The target is GTP cyclohydrolase from Betaproteobacteria: MFLIDMTFVKPLDEVDRHVQAHRDYLAGLYAQGLFLLGGRKQPRSGGIILSRQQHLDEVKAVFDADPLVKACVATYTVTAFEPVMRARVLEGIL

The starting design is an 85-residue minibinder: MLSRRLYKAALFYFKSIARAQKEFGSSKKSIDKAKRNFFKGAGFTRSEVRALRRFIRKERFKDPFLRKSKKFFVAFLKRYARSLR

The two are predicted to dock like this:
């Protein structure tokens, strides 16, 4: 699995010009079950996404073309990890 | 015309969706809506979609499931290009 950590590098008003395109871009990945969770950082400085894609280069290819990254208003990092413990409600999902 | 970045994004989007369908079950008829949102968000032009369709048709996949899924993706790209101006 992968954790994607996006960080805004421009003021929020500039970021907000691209947020809808970003949501449209990623919507199918959530709908297909590839992205399990996405959320805003608190306070609002970026986002966190949990992906069950299997190849790091595929994750990077997706986020390199993300509207926020293309507009230079966000950067991202990717961490590979293996789920070893989970809540009962997530059994059979993770 | 079609940037390497956009080509890679579309190619790996296709592979990721196809593998997810194989591993986690079949998707519903709304897959085309999800694909439209992806290409709209990425900002593909009509000419870029047409170029992508030509390049994807030439891609050779070892996985039989990806070879089968390619046919559906190529057909989608044709329909999506027609919907753009």
């Amino acid at each position: 699995m992968f954790l994607i950590d996006m960080t805004f590098v421009k003021p929020l008003d500039e970021v907000d010009r691209h947020v809808q395109a970003h949501r449209d871009y990623l919507a199918g990945l959530y709908a297909q079950g590839l992205f399990l969770l996405g959320g805003r950082k608190q306070p609002r400085s970026g986002g966190i996404i949990l992906s069950r894609q299997q190849h790091l280069d595929e994750v990077k290819a997706v986020f390199d073309a993300d509207p926020l990254v293309k507009a230079c208003v966000a950067t991202y990092t990717v961490t590979a990890f293996e789920p070893v413990m989970r809540a009962r409600v997530l059994e059979g999902i993770l | 015309m079609l940037s390497r970045r956009l080509y890679k994004a579309a190619l790996f989007y296709f592979k990721s969706i196809a593998r997810a369908q194989k591993e986690f079950g079949s998707s519903k008829k709304s897959i085309d809506k999800a694909k439209r949102n992806f290409f709209k968000g990425a900002g593909f032009t009509r000419s870029e979609v047409r170029a992508l369709r030509r390049f994807i048709r030439k891609e050779r996949f070892k996985d039989p499931f990806l070879r089968k899924s390619k046919k559906f993706f190529v057909a989608f790209l044709k329909r999506y290009a027609r919907s753009l101006r």

The target site is largely helical. It offers nonpolar surface at Tyr25, Leu29 and Leu34, amides at Gln32 and Gln53, and charges at Asp24, Arg52, Glu58, Asp64 and Lys70. All structures and binding effects here are model predictions, so experiments might show something different. Each mutant is built from, and compared with, the best design so far, called the incumbent.

The starting design has no dependable placement on the target, so its contacts are unknown. What would you predict for engagement with lysine in place of Arg5, valine in place of Leu6 and proline in place of Phe24, all in the binder's first helix? Probably weaker engagement. The placement stays uncertain, and although proline may disturb the helix, no contacts explain the loss.

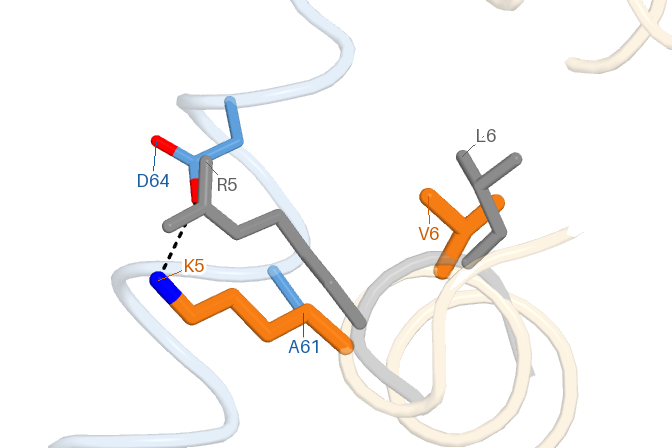
Lysine in place of Arg5 and valine in place of Leu6 near target Ala61 and Asp64, with the old binder overlaid on the new pose, old side chains gray, new ones orange and target residues blue. In every panel, a dashed line is a polar contact in that particular model; the discussion ignores those that don't recur across predictions.

How would you characterise the bound state with valine in place of Ala9 in the first helix and lysine in place of Gly41 in the second? It is predicted to be destabilised. Both changes add bulk, but without a reliable pose, crowding is only a guess.

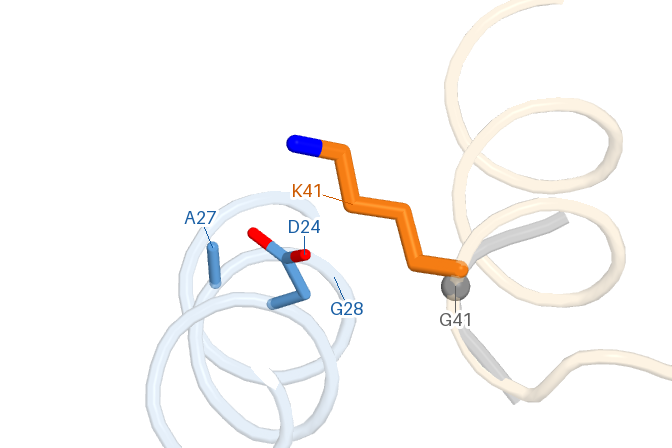
Lysine in place of Gly41 near target Asp24, Ala27 and Gly28, with the old binder overlaid on the new pose.

Does phenylalanine in place of Tyr13, in the first helix, reduce binding? No, predicted binding increases, and this mutant becomes the incumbent. The binder now takes a definite position, with Phe13 against target Leu29. Removing the hydroxyl plausibly suits the ring to this nonpolar neighbour.

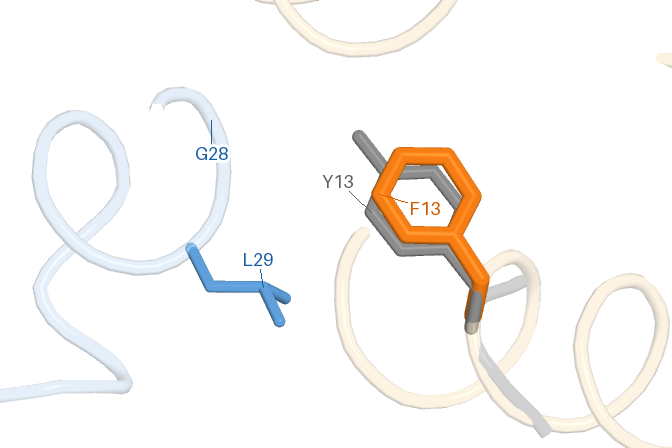
Phenylalanine in place of Tyr13 near target Gly28 and Leu29.

Binder Lys15 grazes target Glu58, while Ile31, in the second helix, rests on target Gln32. Can you order arginine in place of Lys15 and leucine in place of Ile31 without worrying about losing binding? No, binding likely drops sharply. The pose becomes uncertain. Charge and hydrophobicity are preserved, so shape may matter at one or both positions.

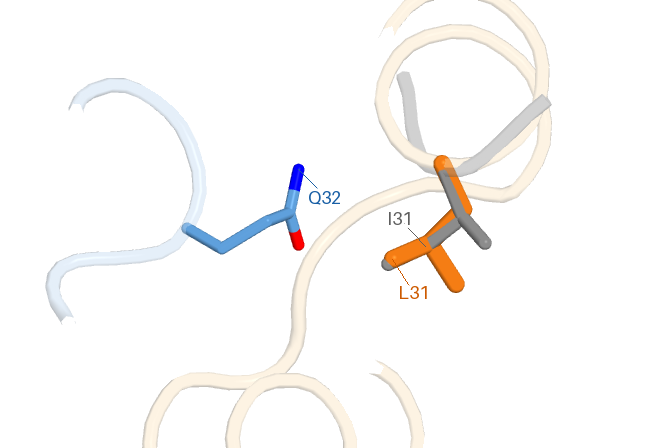
Leucine in place of Ile31 near target Gln32.

Imagine serine in place of Arg19, a first-helix residue that forms a salt bridge with target Glu58. How would affinity compare? Predicted affinity is lower than the incumbent's, and the binder has no clear placement. A short, neutral serine presumably cannot replace the charge pairing.

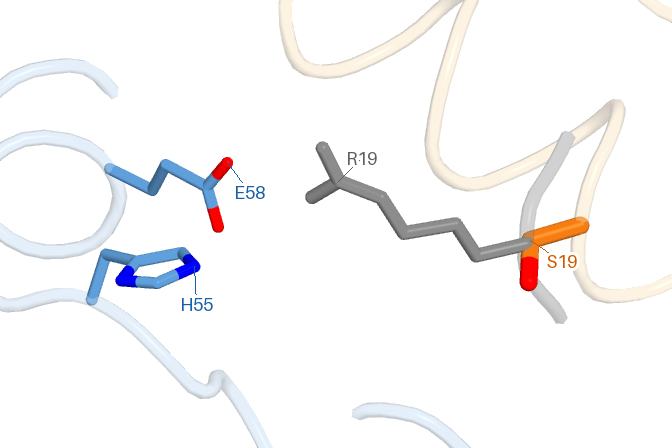
Serine in place of Arg19 near target His55 and Glu58.

Binder Arg5 lies against target Asp64 and Ala65, Glu23 pairs with target Arg52, and second-helix Phe38 meets target Tyr25. What happens to engagement with lysine in place of Arg5, phenylalanine in place of Glu23 and aspartate in place of Phe38? It is probably much weaker. No trustworthy pose emerges. Losing a salt bridge or trading an aromatic contact for a charge could each be costly, but the effects cannot be separated.

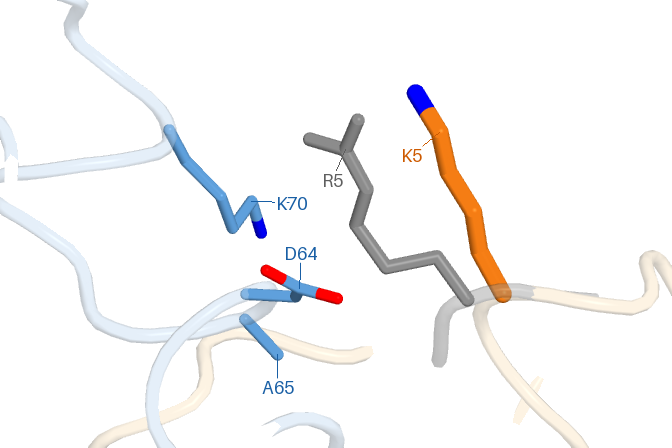
Lysine in place of Arg5 near target Asp64, Ala65 and Lys70, with the mutant overlaid on the earlier pose.

Binder Arg4 has no lasting target contact, Phe12 leans on target Glu58 and Ala61, and Phe38 on target Tyr25. How does the bound state respond to glutamate in place of Arg4, alanine in place of Phe12 and tyrosine in place of Phe38? It is predicted to be greatly stabilised, and all three changes carry forward.

Ala12 still touches target Glu58, and Tyr38 adds a hydrogen bond to its packing with target Tyr25. Binder Lys15 settles against Glu58 too, while Arg5 leaves target Ala65, reaches Lys70 and hydrogen-bonds to the backbone of Asp64. Removing a bulky ring may let the first helix seat better, though no single change can take the credit.

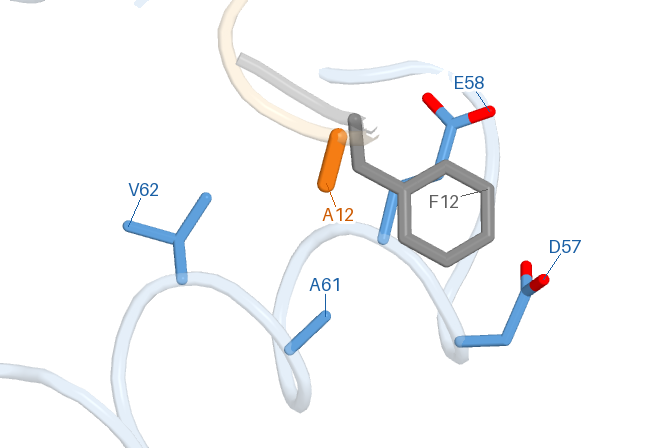
Alanine in place of Phe12 near target Asp57, Glu58, Ala61 and Val62.

Binder Ser16 and Tyr38 hydrogen-bond to target Gln53 and Tyr25 respectively, and Asn37 touches target Ala27. Do threonine in place of Ser16, alanine in place of Asn37 and phenylalanine in place of Tyr38 reduce binding? No, predicted binding holds, and the incumbent stays. Thr16 contacts target Leu34 and Gln53 and hydrogen-bonds to Glu58, Ala37 only brushes the surface, and Phe38 keeps the ring contact alone. Binder Arg5 trades its bond to target Asp64 for contact with Ala65. Gains and losses may cancel.

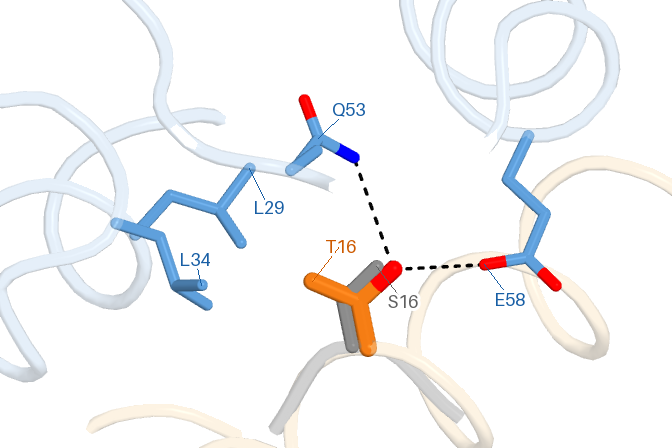
Threonine in place of Ser16 near target Leu29, Leu34, Gln53 and Glu58.

Can you safely order tyrosine in place of Arg19, the salt-bridge partner of target Glu58? No, binding likely falls steeply. Tyr19 finds no steady partner. Since both a small and a large neutral residue fare worse here, the positive charge is probably what counts.

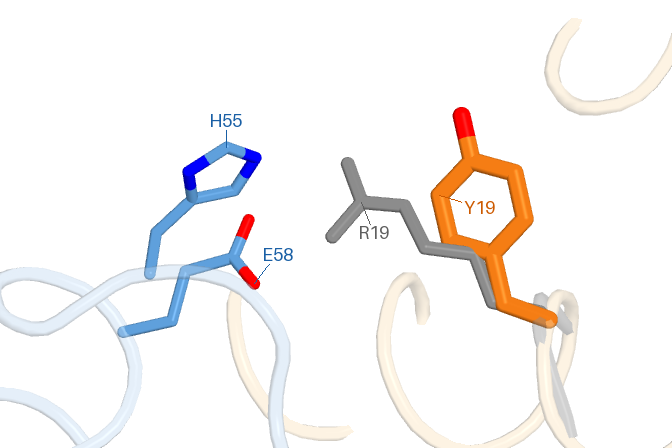
Tyrosine in place of Arg19 near target His55 and Glu58.

Picture proline in place of Ser16, which hydrogen-bonds to target Gln53 from within the first helix. How would affinity compare? It is predicted to be far lower. The binder cannot be placed reliably, plausibly because proline both removes the hydroxyl and interrupts the helix's backbone hydrogen bonds.

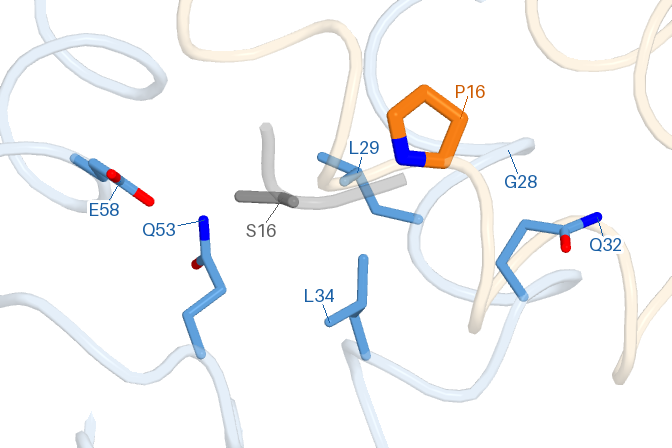
Proline in place of Ser16 near target Leu29, Leu34, Gln53 and Glu58, with the mutant overlaid on the earlier pose.

Binder Lys15 lies against target Glu58, and Tyr38 both touches and hydrogen-bonds to target Tyr25. What do you predict for leucine in place of Lys15 and phenylalanine in place of Tyr38? Probably stronger engagement, making this the new incumbent. Both positions keep their packing partners, though the bond to Tyr25 goes. Binder Arg5 again swaps its bond to target Asp64 for contact with Ala65, and Leu6 eases away from target Lys70.

The contacts do not readily explain the gain. Leucine may supply better nonpolar packing or a steadier helix, but it is not tested alone. The hydroxyl at position 38 appears dispensable.

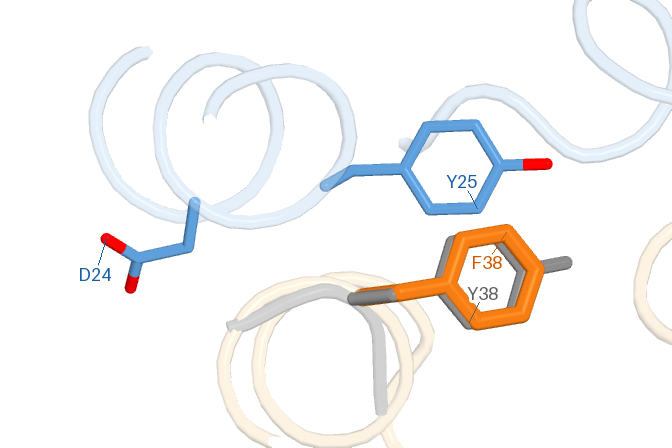
Phenylalanine in place of Tyr38 near target Asp24 and Tyr25.

How would you describe the bound state with histidine in place of Phe24, which sits against target Arg52 at the end of the first helix? It is predicted to be essentially unaltered, so the incumbent remains. His24 hydrogen-bonds to Arg52, and binder Leu6 regains target Lys70. A polar contact seems to stand in for the packing.

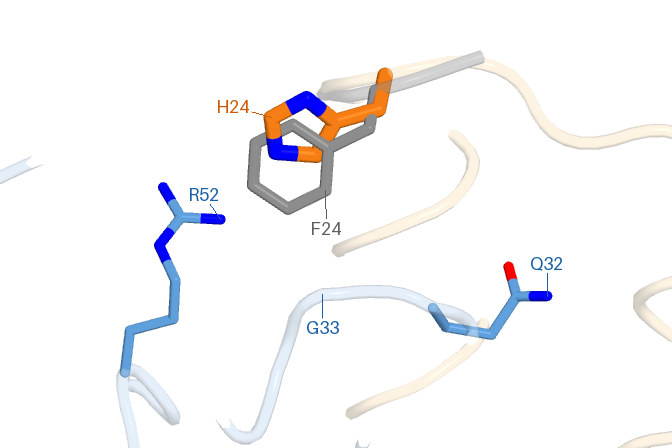
Histidine in place of Phe24 near target Gln32, Gly33 and Arg52.

Binder Phe13 touches target Leu29, and Phe24 touches target Arg52. Do histidine in place of Phe13 and valine in place of Phe24 reduce binding? No, modelled binding holds, though neither change is kept. His13 still meets Leu29, while Val24 has no stable contact, suggesting that position 24 contributes little. Because polar histidine is tolerated at position 13, tyrosine's earlier disadvantage may reflect its length more than its polarity.

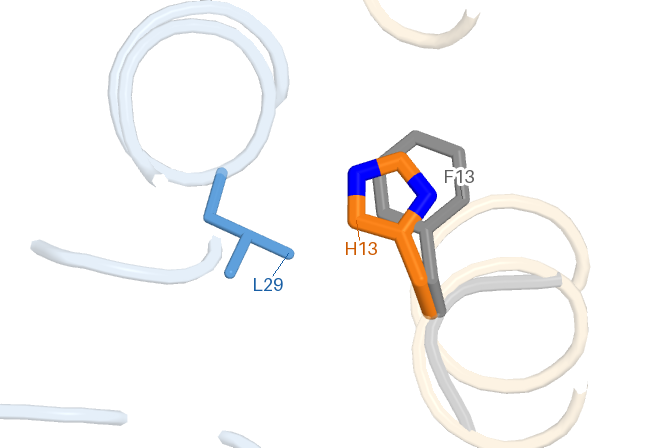
Histidine in place of Phe13 near target Leu29.

Binder Leu15 rests on target Glu58, Ser16 touches target Leu34 and bonds to Gln53, and Gly41 skims target Ala21, Asp24, Tyr25 and Pro67. Can you order lysine in place of Leu15, threonine in place of Ser16 and alanine in place of Gly41 without concern? No, binding is expected to drop greatly.

Lys15 and Thr16 keep those partners, and Ala41 presses on target Asp24 and Tyr25. Binder Ile31 gains target Gln32 and the Ala42 backbone bonds to target Lys70, while Asn37 loses target Ala27. These contacts hardly account for the decline. Threonine is tolerated in an earlier combination, so suspicion falls on losing leucine or on the new methyl at position 41 shifting the second helix.

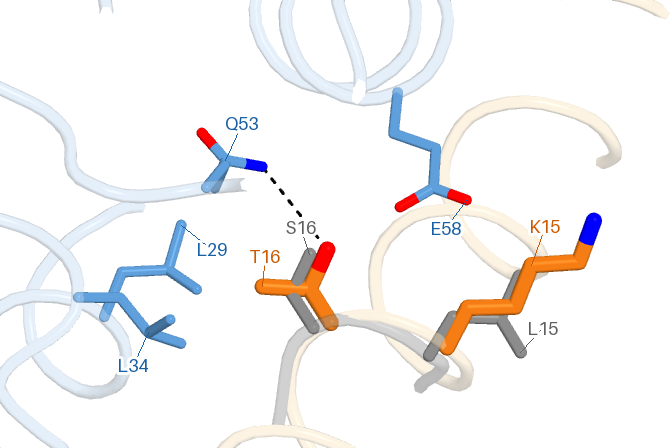
Threonine in place of Ser16 and lysine in place of Leu15 near target Leu29, Leu34, Gln53 and Glu58.

Binder Leu6 lightly touches target Ala65 and Lys70, while Phe38 rests on target Tyr25 and Gly41 skims it. How would affinity compare with phenylalanine in place of Leu6, isoleucine in place of Phe38 and phenylalanine in place of Gly41? Computed affinity is far lower, and the pose is unresolved. Crowding at position 41 would fit the results with lysine and alanine there, although the other changes could also be responsible.

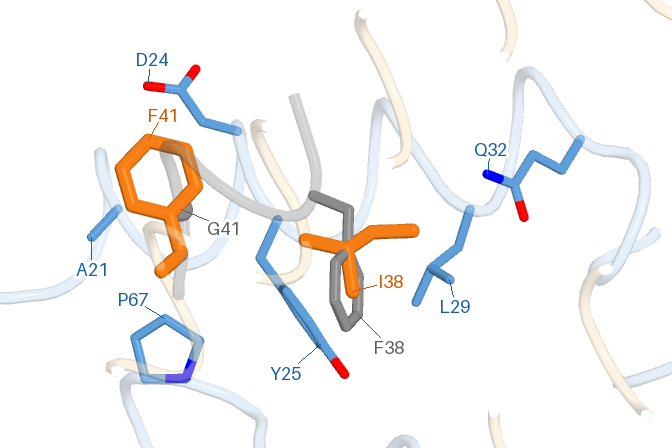
Phenylalanine in place of Gly41 and isoleucine in place of Phe38 near target Ala21, Asp24, Tyr25 and Pro67.

Binder Leu6 still grazes target Ala65 and Lys70, and second-helix Ala42 sits against target Tyr25. What do you predict for arginine in place of Leu6 and arginine in place of Ala42? Probably much weaker engagement. No convincing placement remains. Long, positive side chains might crowd target Tyr25 or repel Lys70.

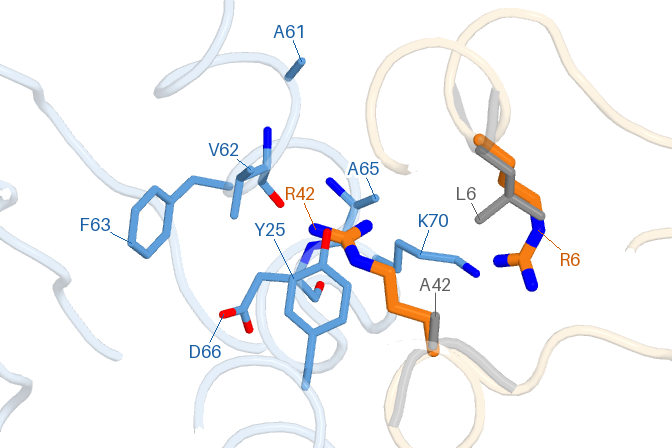
Arginine in place of both Ala42 and Leu6 near target Tyr25, Ala65 and Lys70, with the mutant overlaid on the earlier pose.

The best design carries glutamate in place of Arg4, alanine in place of Phe12, phenylalanine in place of Tyr13 and leucine in place of Lys15, with position 38 back to phenylalanine. Its interface is confidently modelled, and its predicted binding is far better than the starting design's.

Its sequence is: MLSERLYKAALAFFLSIARAQKEFGSSKKSIDKAKRNFFKGAGFTRSEVRALRRFIRKERFKDPFLRKSKKFFVAFLKRYARSLR

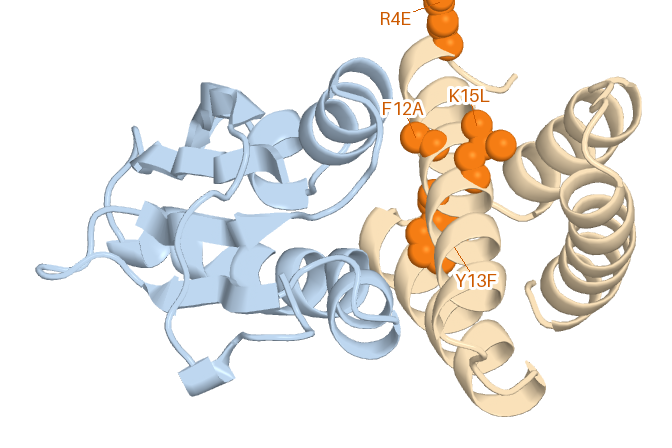
The final complex, with the target pale blue, the binder pale orange and side chains that differ from the start as orange spheres.

Against this target, the predictions favor a first helix with phenylalanine at position 13 against target Leu29, serine at 16 bonding to target Gln53, and arginine at 19 pairing with target Glu58. Alanine at 12 and leucine at 15 also meet Glu58, though their support comes from combined changes. Position 24 is permissive. In the second helix, they favor an aromatic ring at 38 and small residues at 41 and 42 around target Tyr25, again judging from combinations. Binder Ser26 and Ser30 hydrogen-bond to target Gln32, and Lys40 pairs with target Asp24, but these positions are untested. The predictions argue against a neutral residue at 19, proline at 16, tyrosine at 13 and, less certainly, added bulk at 41 or 42.